Side-chain changes in an antibody Fv directed at an Enterobacteriaceae DNA-binding protein

Target, a DNA-binding protein from Enterobacteriaceae (possibly one domain of it): MLRQSDINQAFRESILRNSKGYQYLHTRDFVSSLVCRGIHLSYSEANRWIERYQSCFADKTPDHTENRLWILRNMGRVM

Starting Fv: VH: QITLKESGPTLVKPTQTLTLTCTFSGFSERNQIIQGSWIRQPPGKALEWLASINRDDDKYNNPSLKSRLTVTKDTSKNQVVLTMTNMDPVDTATYYCARWAITFSHKPVLYIWGQGTLVTVSS VL: DIQMTQSPSSLSTSVGDRVTITCRASQDISKFLAWYQQKPGKAPKLLIYAADRDESGVASRFSGSGSGTDFTFTISSLQPEDVATYFCQQYNNDLLTFGQGTKLEIK

Predicted starting complex, target first:
Amino acid sequence: MLRQSDINQAFRESILRNSKGYQYLHTRDFVSSLVCRGIHLSYSEANRWIERYQSCFADKTPDHTENRLWILRNMGRVM
Amino acid sequence: QITLKESGPTLVKPTQTLTLTCTFSGFSERNQIIQGSWIRQPPGKALEWLASINRDDDKYNNPSLKSRLTVTKDTSKNQVVLTMTNMDPVDTATYYCARWAITFSHKPVLYIWGQGTLVTVSS
Amino acid sequence: DIQMTQSPSSLSTSVGDRVTITCRASQDISKFLAWYQQKPGKAPKLLIYAADRDESGVASRFSGSGSGTDFTFTISSLQPEDVATYFCQQYNNDLLTFGQGTKLEIK
């Protein structure tokens, strides 16, 4: 059974931090975390889910691939 | 990435019980879900689904095999186990395990398979 | 029990040709159909699920269509590495069933 809480958890577990403390993820990492939790989404489906439910992450992909680069908007810089 | 490997005997005698183990590896996270299916393929013939077990330990067996099948899992070892009783030469086949995952439609898809193990049943 | 009937059983064609394989379900399975490629001595590999959705990393020449009872798998331009047996499989219920397979060869 598909559980929304499993999707949320997979997203949280796929987030990485760089040396400057920015939080980011690639779509591949999110899909990999979902699969570990028994959920299969295409890259397109995963990207649409992020756009809909994780609006604080911005798409900073340098090319137009479906393996997107998502970066948490820097709240310290904005605020 | 996640991989599956079947293990067990490659030769059994008629009437013996076959036990096969599927071991899941390559998980990047601690709290992984163990669920899967067993499928066999006699040499040169079609694939035949045998049994499935889900994350909640619900079990489904191919009714044509008259309850010869038992599927169980051991999540602490990342394993799914098939037991098939009263083996016969017609049961000679390559046996595969496969892992399934749920889509947005709430339906499972077999997205990754093990390499398979040939089991020969003969006197 | 949902029976899957696949045709043709075998097909021999030339590199660059369009290949079409069909699969018919004995009852309505909506879009819950998968297509697999199985090369000699290897396990099946998932190519298409939900009748028309490509699995990650699958070449764009592979496609699927259909719903209900009639489904089609297409290779737009056959390549040498596509020599394999292709299977459909329904997953509309928990009693999974496979088509008999289509063996694809090059002339």

Binder residues are marked HC (heavy chain) or LC (light chain), and unmarked residues belong to the target. Numbering is sequential along each chain. All structures and binding effects described here are predicted by computation, and none is measured in a laboratory.

The site centers on the Gly38 to Ser42 loop, its flanking helices and the target's N-terminus. In the starting design, CDR-H3 lies along the loop and reaches Leu2, while side chains from both chains surround His40. CDR-H1 meets the helix bearing Ser33, Cys36 and Arg37. CDR-H2 forms salt bridges with Arg3 and Asp6, and CDR-L2 forms one with Glu45. Each round modifies the baseline, the best design so far, and is compared with it. Changes are carried forward only when they rank better.

Round 1. HC Y111F is predicted to be harmless, ranking about level with the baseline. HC Tyr111, in CDR-H3, rests against Val35 and His40. Phenylalanine keeps only the His40 contact, while HC Ile2 picks up Val35. The hydroxyl appears dispensable, but removing it brings no advantage, and tyrosine stays.

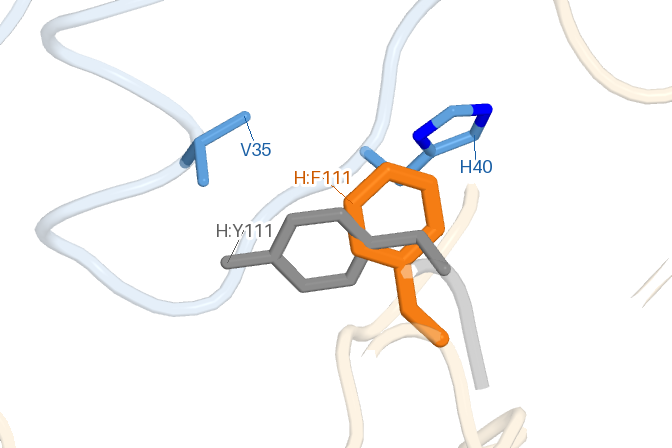
HC Y111F beside Val35 and His40, with the old side chain in gray, the new one in orange and target residues in blue. Each close-up shows one of several predicted models, with close polar atoms joined by dashes; the description keeps to bonds found in a majority of the models.

Round 2. HC T103M ranks far worse. HC Thr103, in CDR-H3, only grazes Leu2 and His40, yet the methionine variant cannot be placed reliably on the target. Such light contacts do not explain the loss; the small, β-branched threonine may help shape the loop.

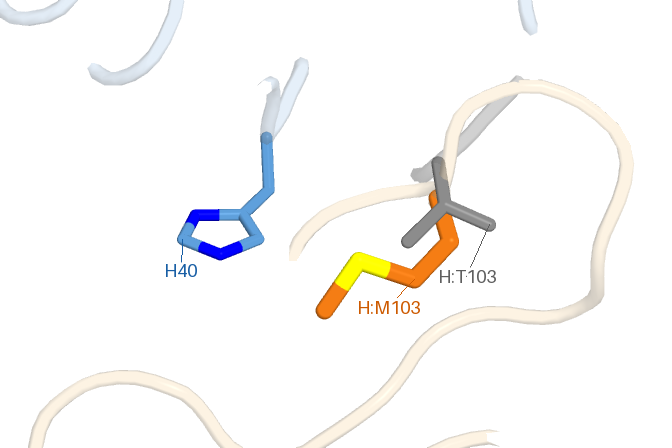
HC T103M, shown with His40 of the target.

Round 3. With HC I102V, the ranking is essentially unchanged. Like isoleucine, valine at this CDR-H3 position touches Leu2 and forms backbone-to-backbone hydrogen bonds with Gly38 and His40. HC Ile2 also gains a contact with Val35. A smaller branched, nonpolar residue seems to serve equally well, and the baseline keeps isoleucine.

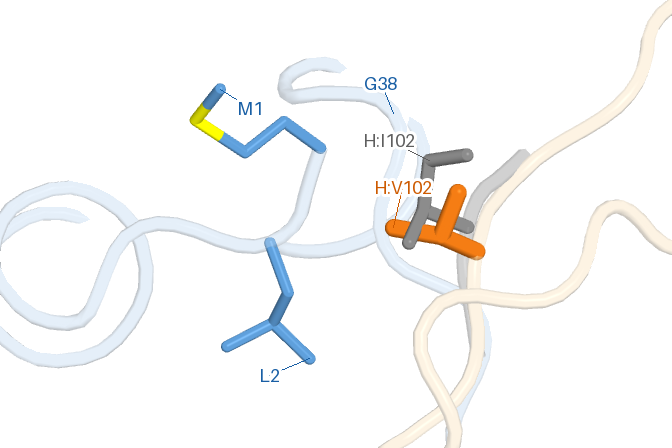
HC I102V near Met1, Leu2 and Gly38.

Round 4. Together, HC D56Y and HC F104P make the design less likely to bind, by the model. In the baseline, HC Asp56 of CDR-H2 forms a salt bridge with Arg3, and HC Phe104 of CDR-H3 lies against Leu2, Leu41 and Glu45. The variant has no dependable binding geometry. Tyrosine removes a charge, while proline removes an aromatic surface and constrains the backbone, so either could be responsible.

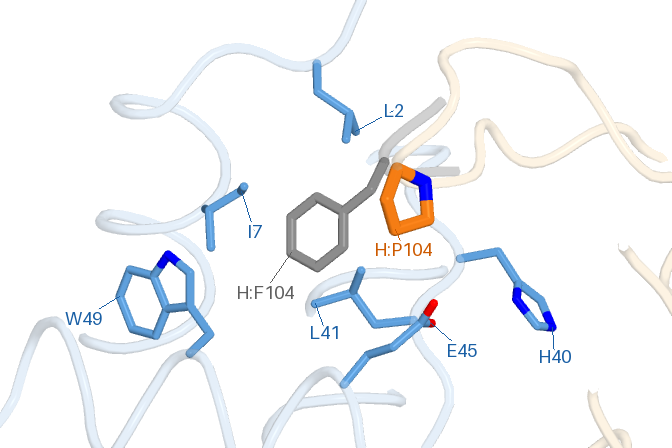
HC F104P among Leu2, Ile7, His40, Leu41, Glu45 and Trp49.

Round 5. HC A101N is predicted to be very harmful. HC Ala101, in CDR-H3, fits against Gly38, Ile39 and His40, and with asparagine the model no longer settles on a complex. There is probably little room for a larger, polar side chain where the two backbones run so close together.

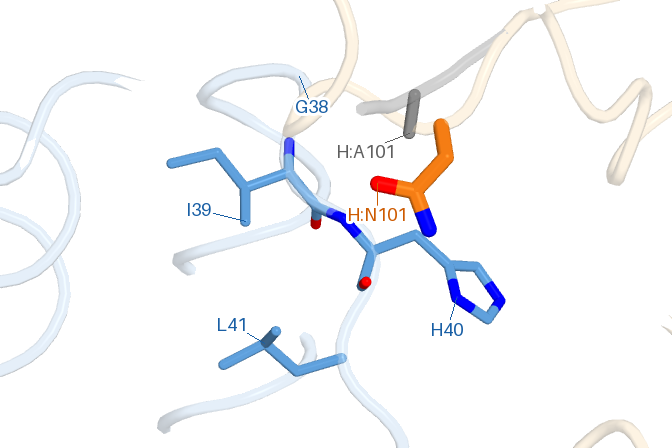
HC A101N laid onto the baseline pose, with Gly38, Ile39, His40 and Leu41.

Round 6. HC I102R ranks worse than the baseline. The variant's placement is uncertain, so the Leu2 contact and backbone hydrogen bonds of HC Ile102 cannot be assumed to survive. Since valine is tolerated, a long, charged side chain seems a poor substitute for a compact nonpolar one beside Leu2.

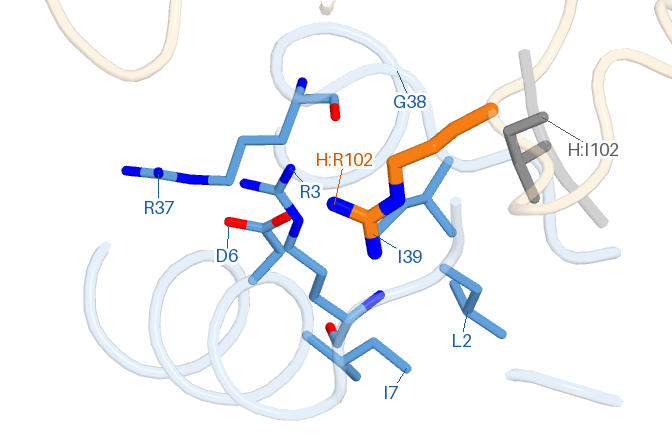
HC I102R superimposed on the baseline pose, with target residues including Leu2, Arg3, Asp6 and Arg37.

Round 7. The pair HC R55E and HC I102Q is much less likely to bind, by the model. HC Arg55, in CDR-H2, forms a salt bridge with Asp6 but also sits near the like charge of Arg3. Glutamate might relieve that repulsion only to create another with Asp6, while glutamine replaces a nonpolar partner of Leu2 with a polar one. No reliable complex emerges, and the two effects cannot be separated.

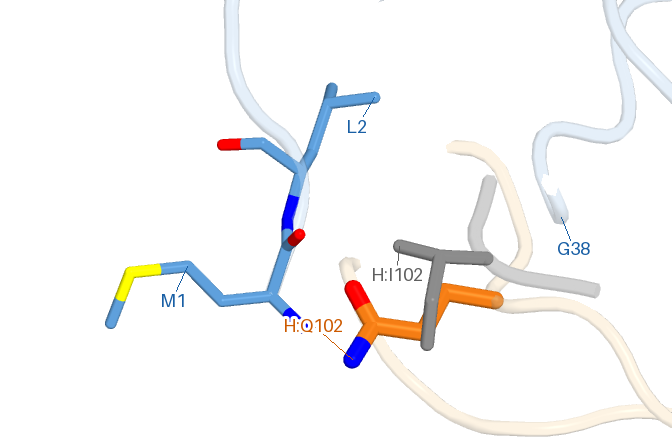
HC I102Q laid onto the baseline pose near Met1, Leu2 and Gly38.

Round 8. HC D56G is predicted to be harmful. Glycine removes the carboxylate that pairs with Arg3, and the Fv's position on the target becomes unclear. Because this change is made alone, it points to a role for HC Asp56, plausibly through the salt bridge, although added flexibility in CDR-H2 could also contribute.

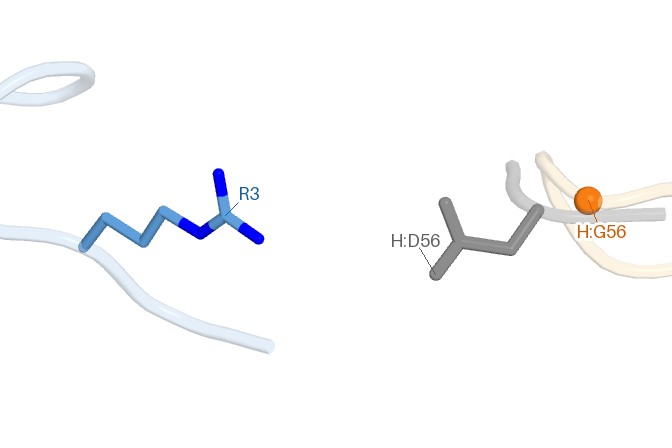
HC D56G, shown with Arg3 of the target.

Round 9. Combining HC R99N with HC Y111T, both in CDR-H3, gives a design that ranks worse. HC Arg99 donates hydrogen bonds to the backbone of Val35 and Cys36, near the end of their helix, and HC Tyr111 spans Val35 and His40. The shorter replacements may fail to reach these partners. The modelled complex is too uncertain to confirm this, and neither change can be singled out.

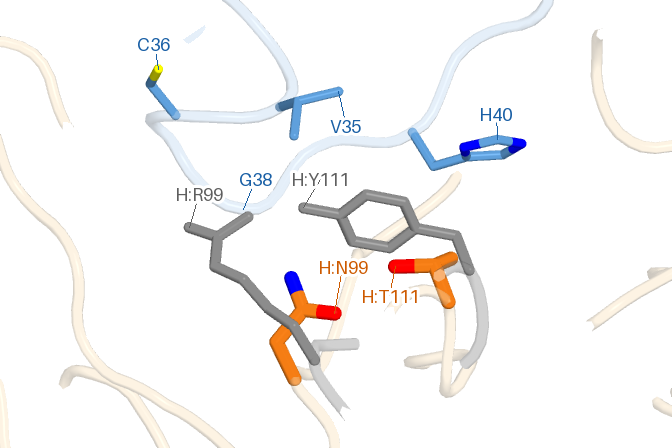
HC Y111T and HC R99N with Val35, Cys36, Gly38 and His40.

Round 10. HC I102D ranks far worse. Isoleucine's contacts with Leu2, Gly38 and His40 give way to an unresolved interface. Burying a carboxylate is costly, and aspartate is less inclined than isoleucine or valine to adopt an extended backbone, so both the packing and the backbone pairing may suffer.

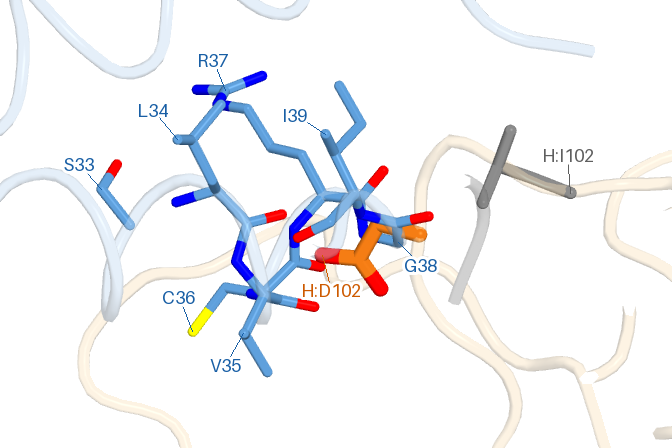
HC I102D superimposed on the baseline pose, alongside Ser33 through Ile39.

Round 11. By the model, HC V109N makes the Fv less likely to bind. HC Val109, in CDR-H3, sits against His40, whereas the asparagine variant has no well-defined pose. The two side chains are similar in size, which suggests that nonpolar character matters here.

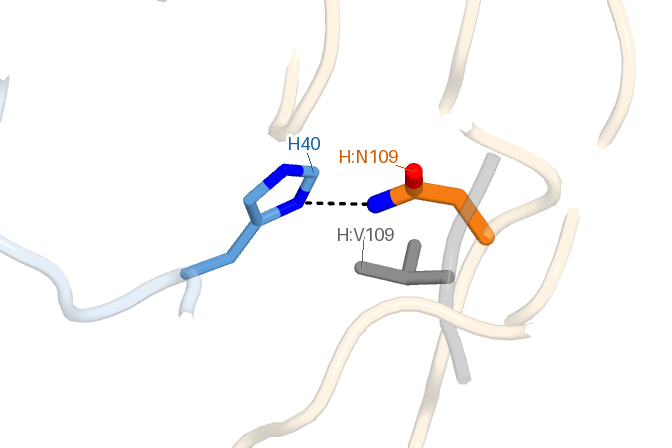
HC V109N, shown with His40 of the target.

Round 12. HC I33V is predicted to be helpful and enters the baseline. In CDR-H1, valine retains isoleucine's backbone hydrogen bond with Cys36 and its contact with Arg37. HC Ile2 gains a contact with Val35, but that also occurs without benefit in rounds 1 and 3. The contacts therefore do not explain the gain; the smaller side chain may simply fit more easily.

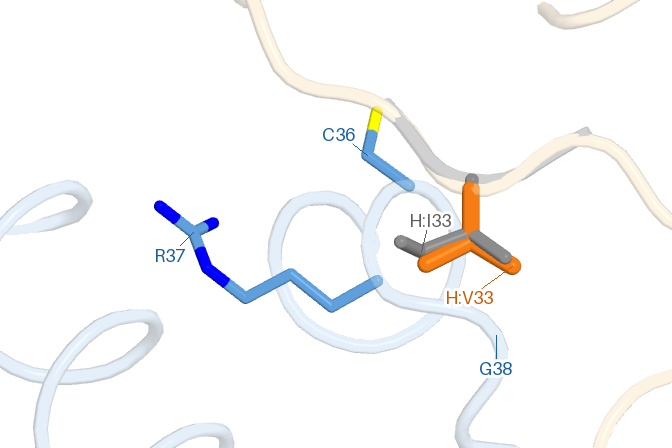
HC I33V near Cys36, Arg37 and Gly38.

Round 13. HC T103A with LC E55T ranks far worse than the new baseline. LC Glu55, in CDR-L2, forms a hydrogen bond with His40 that the shorter, neutral threonine may be unable to replace. HC Thr103 merely brushes Leu2 and His40, although round 2 suggests that it is sensitive too. The variant cannot be positioned with confidence, and either change or both could account for the loss.

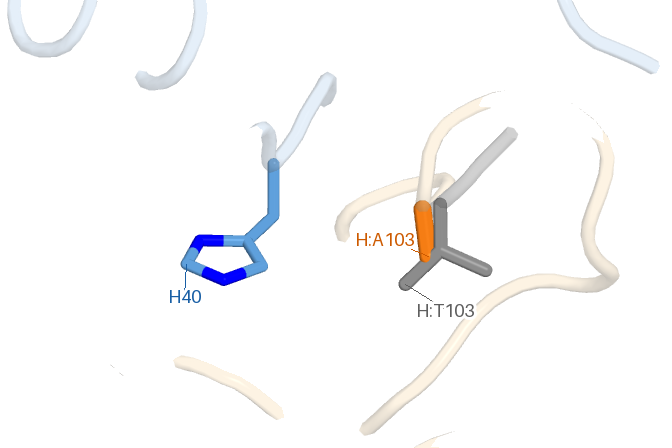
HC T103A, shown with His40 of the target.

Round 14. HC H106D and LC S56R together make the design more likely to bind, by the model, and both are carried forward. HC His106, in CDR-H3, touches Leu2, whereas aspartate lies against Met1 and accepts a hydrogen bond from the Leu2 backbone. A carboxylate is well suited to an exposed backbone amide. In CDR-L2, LC Ser56 hardly reaches Tyr43, but the longer arginine packs against it. The gain belongs to the pair, as neither change is tested alone.

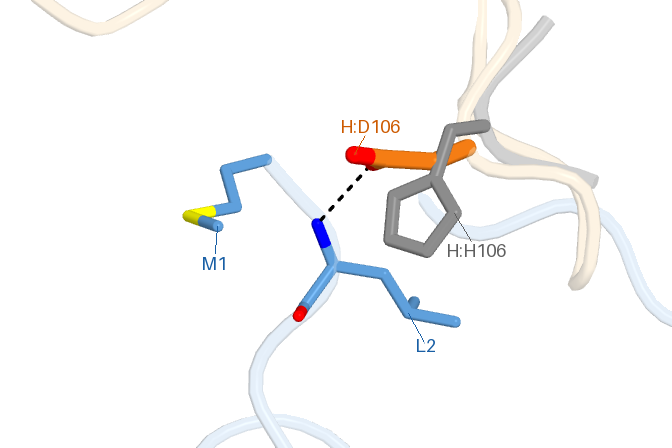
HC H106D beside Met1 and Leu2.

Round 15. HC S28V is predicted to be harmless but no better, and is not kept. Serine at this CDR-H1 position skims Ser32 and Cys36, and valine skims only Cys36. Elsewhere, HC Phe104 gains a contact with Trp49. The changed position appears peripheral to the interface.

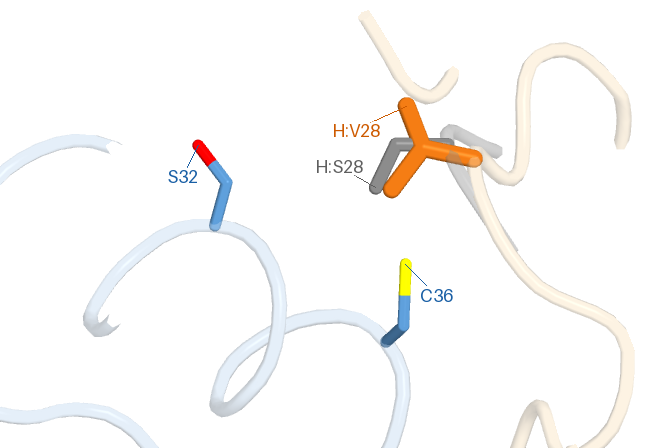
HC S28V near Ser32 and Cys36.

Round 16. HC V109L ranks better and joins the baseline. Going into this round, HC Val109 no longer holds a steady target contact, and leucine, one carbon longer, reaches His40. Taken with round 11, this suggests a preference for a nonpolar residue of sufficient length. Shifts in CDR-H1 may also contribute: HC Asn31 gains a hydrogen bond to Glu13, and HC Gln35 gains one to the Gly38 backbone. Meanwhile, HC Phe27 loses contact with Cys36, and HC Glu29 loses its salt bridge with Arg37.

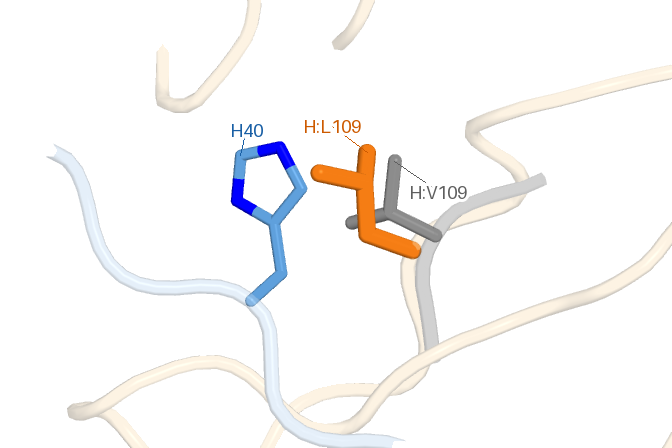
HC V109L, shown with His40 of the target.

Round 17. LC Y49R is predicted to be very harmful. The framework residue LC Tyr49 rests against His40. Arginine keeps that contact and adds a salt bridge with Glu45, but the hydrogen bond from HC Gln35 to the Gly38 backbone disappears. A neutral aromatic ring may suit the surroundings of His40 better than a flexible cation, and the new ion pair evidently does not compensate.

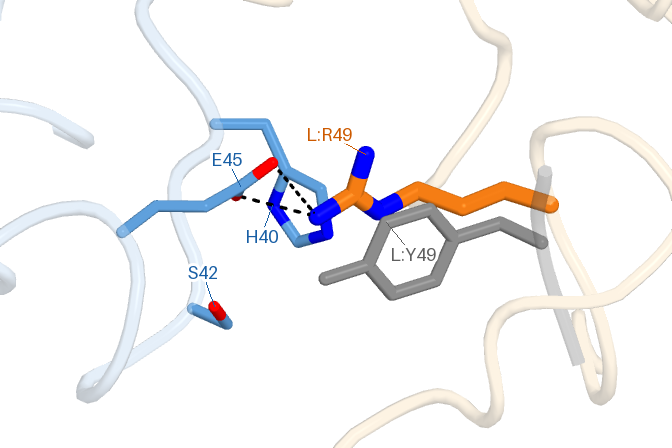
LC Y49R with His40, Ser42 and Glu45.

The best design overall is that of round 16, carrying HC I33V, HC H106D, HC V109L and LC S56R. It ranks far better than the starting Fv, and its interface is predicted with confidence.

Final Fv: VH: QITLKESGPTLVKPTQTLTLTCTFSGFSERNQVIQGSWIRQPPGKALEWLASINRDDDKYNNPSLKSRLTVTKDTSKNQVVLTMTNMDPVDTATYYCARWAITFSDKPLLYIWGQGTLVTVSS VL: DIQMTQSPSSLSTSVGDRVTITCRASQDISKFLAWYQQKPGKAPKLLIYAADRDERGVASRFSGSGSGTDFTFTISSLQPEDVATYFCQQYNNDLLTFGQGTKLEIK

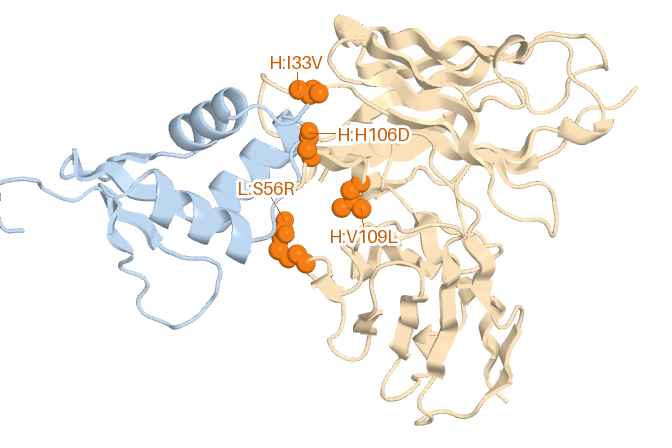
The whole final complex, with the target in pale blue, the binder in pale orange and side chains that differ from the start as orange spheres.

For this target, the predictions favor a CDR-H3 that pairs its backbone with Gly38 and His40, using a small alanine at HC 101, isoleucine or valine at HC 102, and threonine at HC 103. Around His40, they favor leucine at HC 109, aromatic rings at HC 111 and LC 49, and a hydrogen-bond partner such as LC Glu55. HC Phe104 covers Leu41, Glu45 and Trp49, while HC Arg99 and HC Val33 hold the helix end at Cys36. Support for LC Glu55, HC Phe104 and HC Arg99 comes only from contacts and paired changes.

Toward the edges of the site, the model prefers HC Asp56 opposite Arg3, and the combination of HC Asp106 at the N-terminal backbone with LC Arg56 on Tyr43. It disfavors asparagine at HC 101 or HC 109, charge at HC 102, methionine at HC 103, and exchanging the ring of LC Tyr49 for arginine, even though that adds a salt bridge.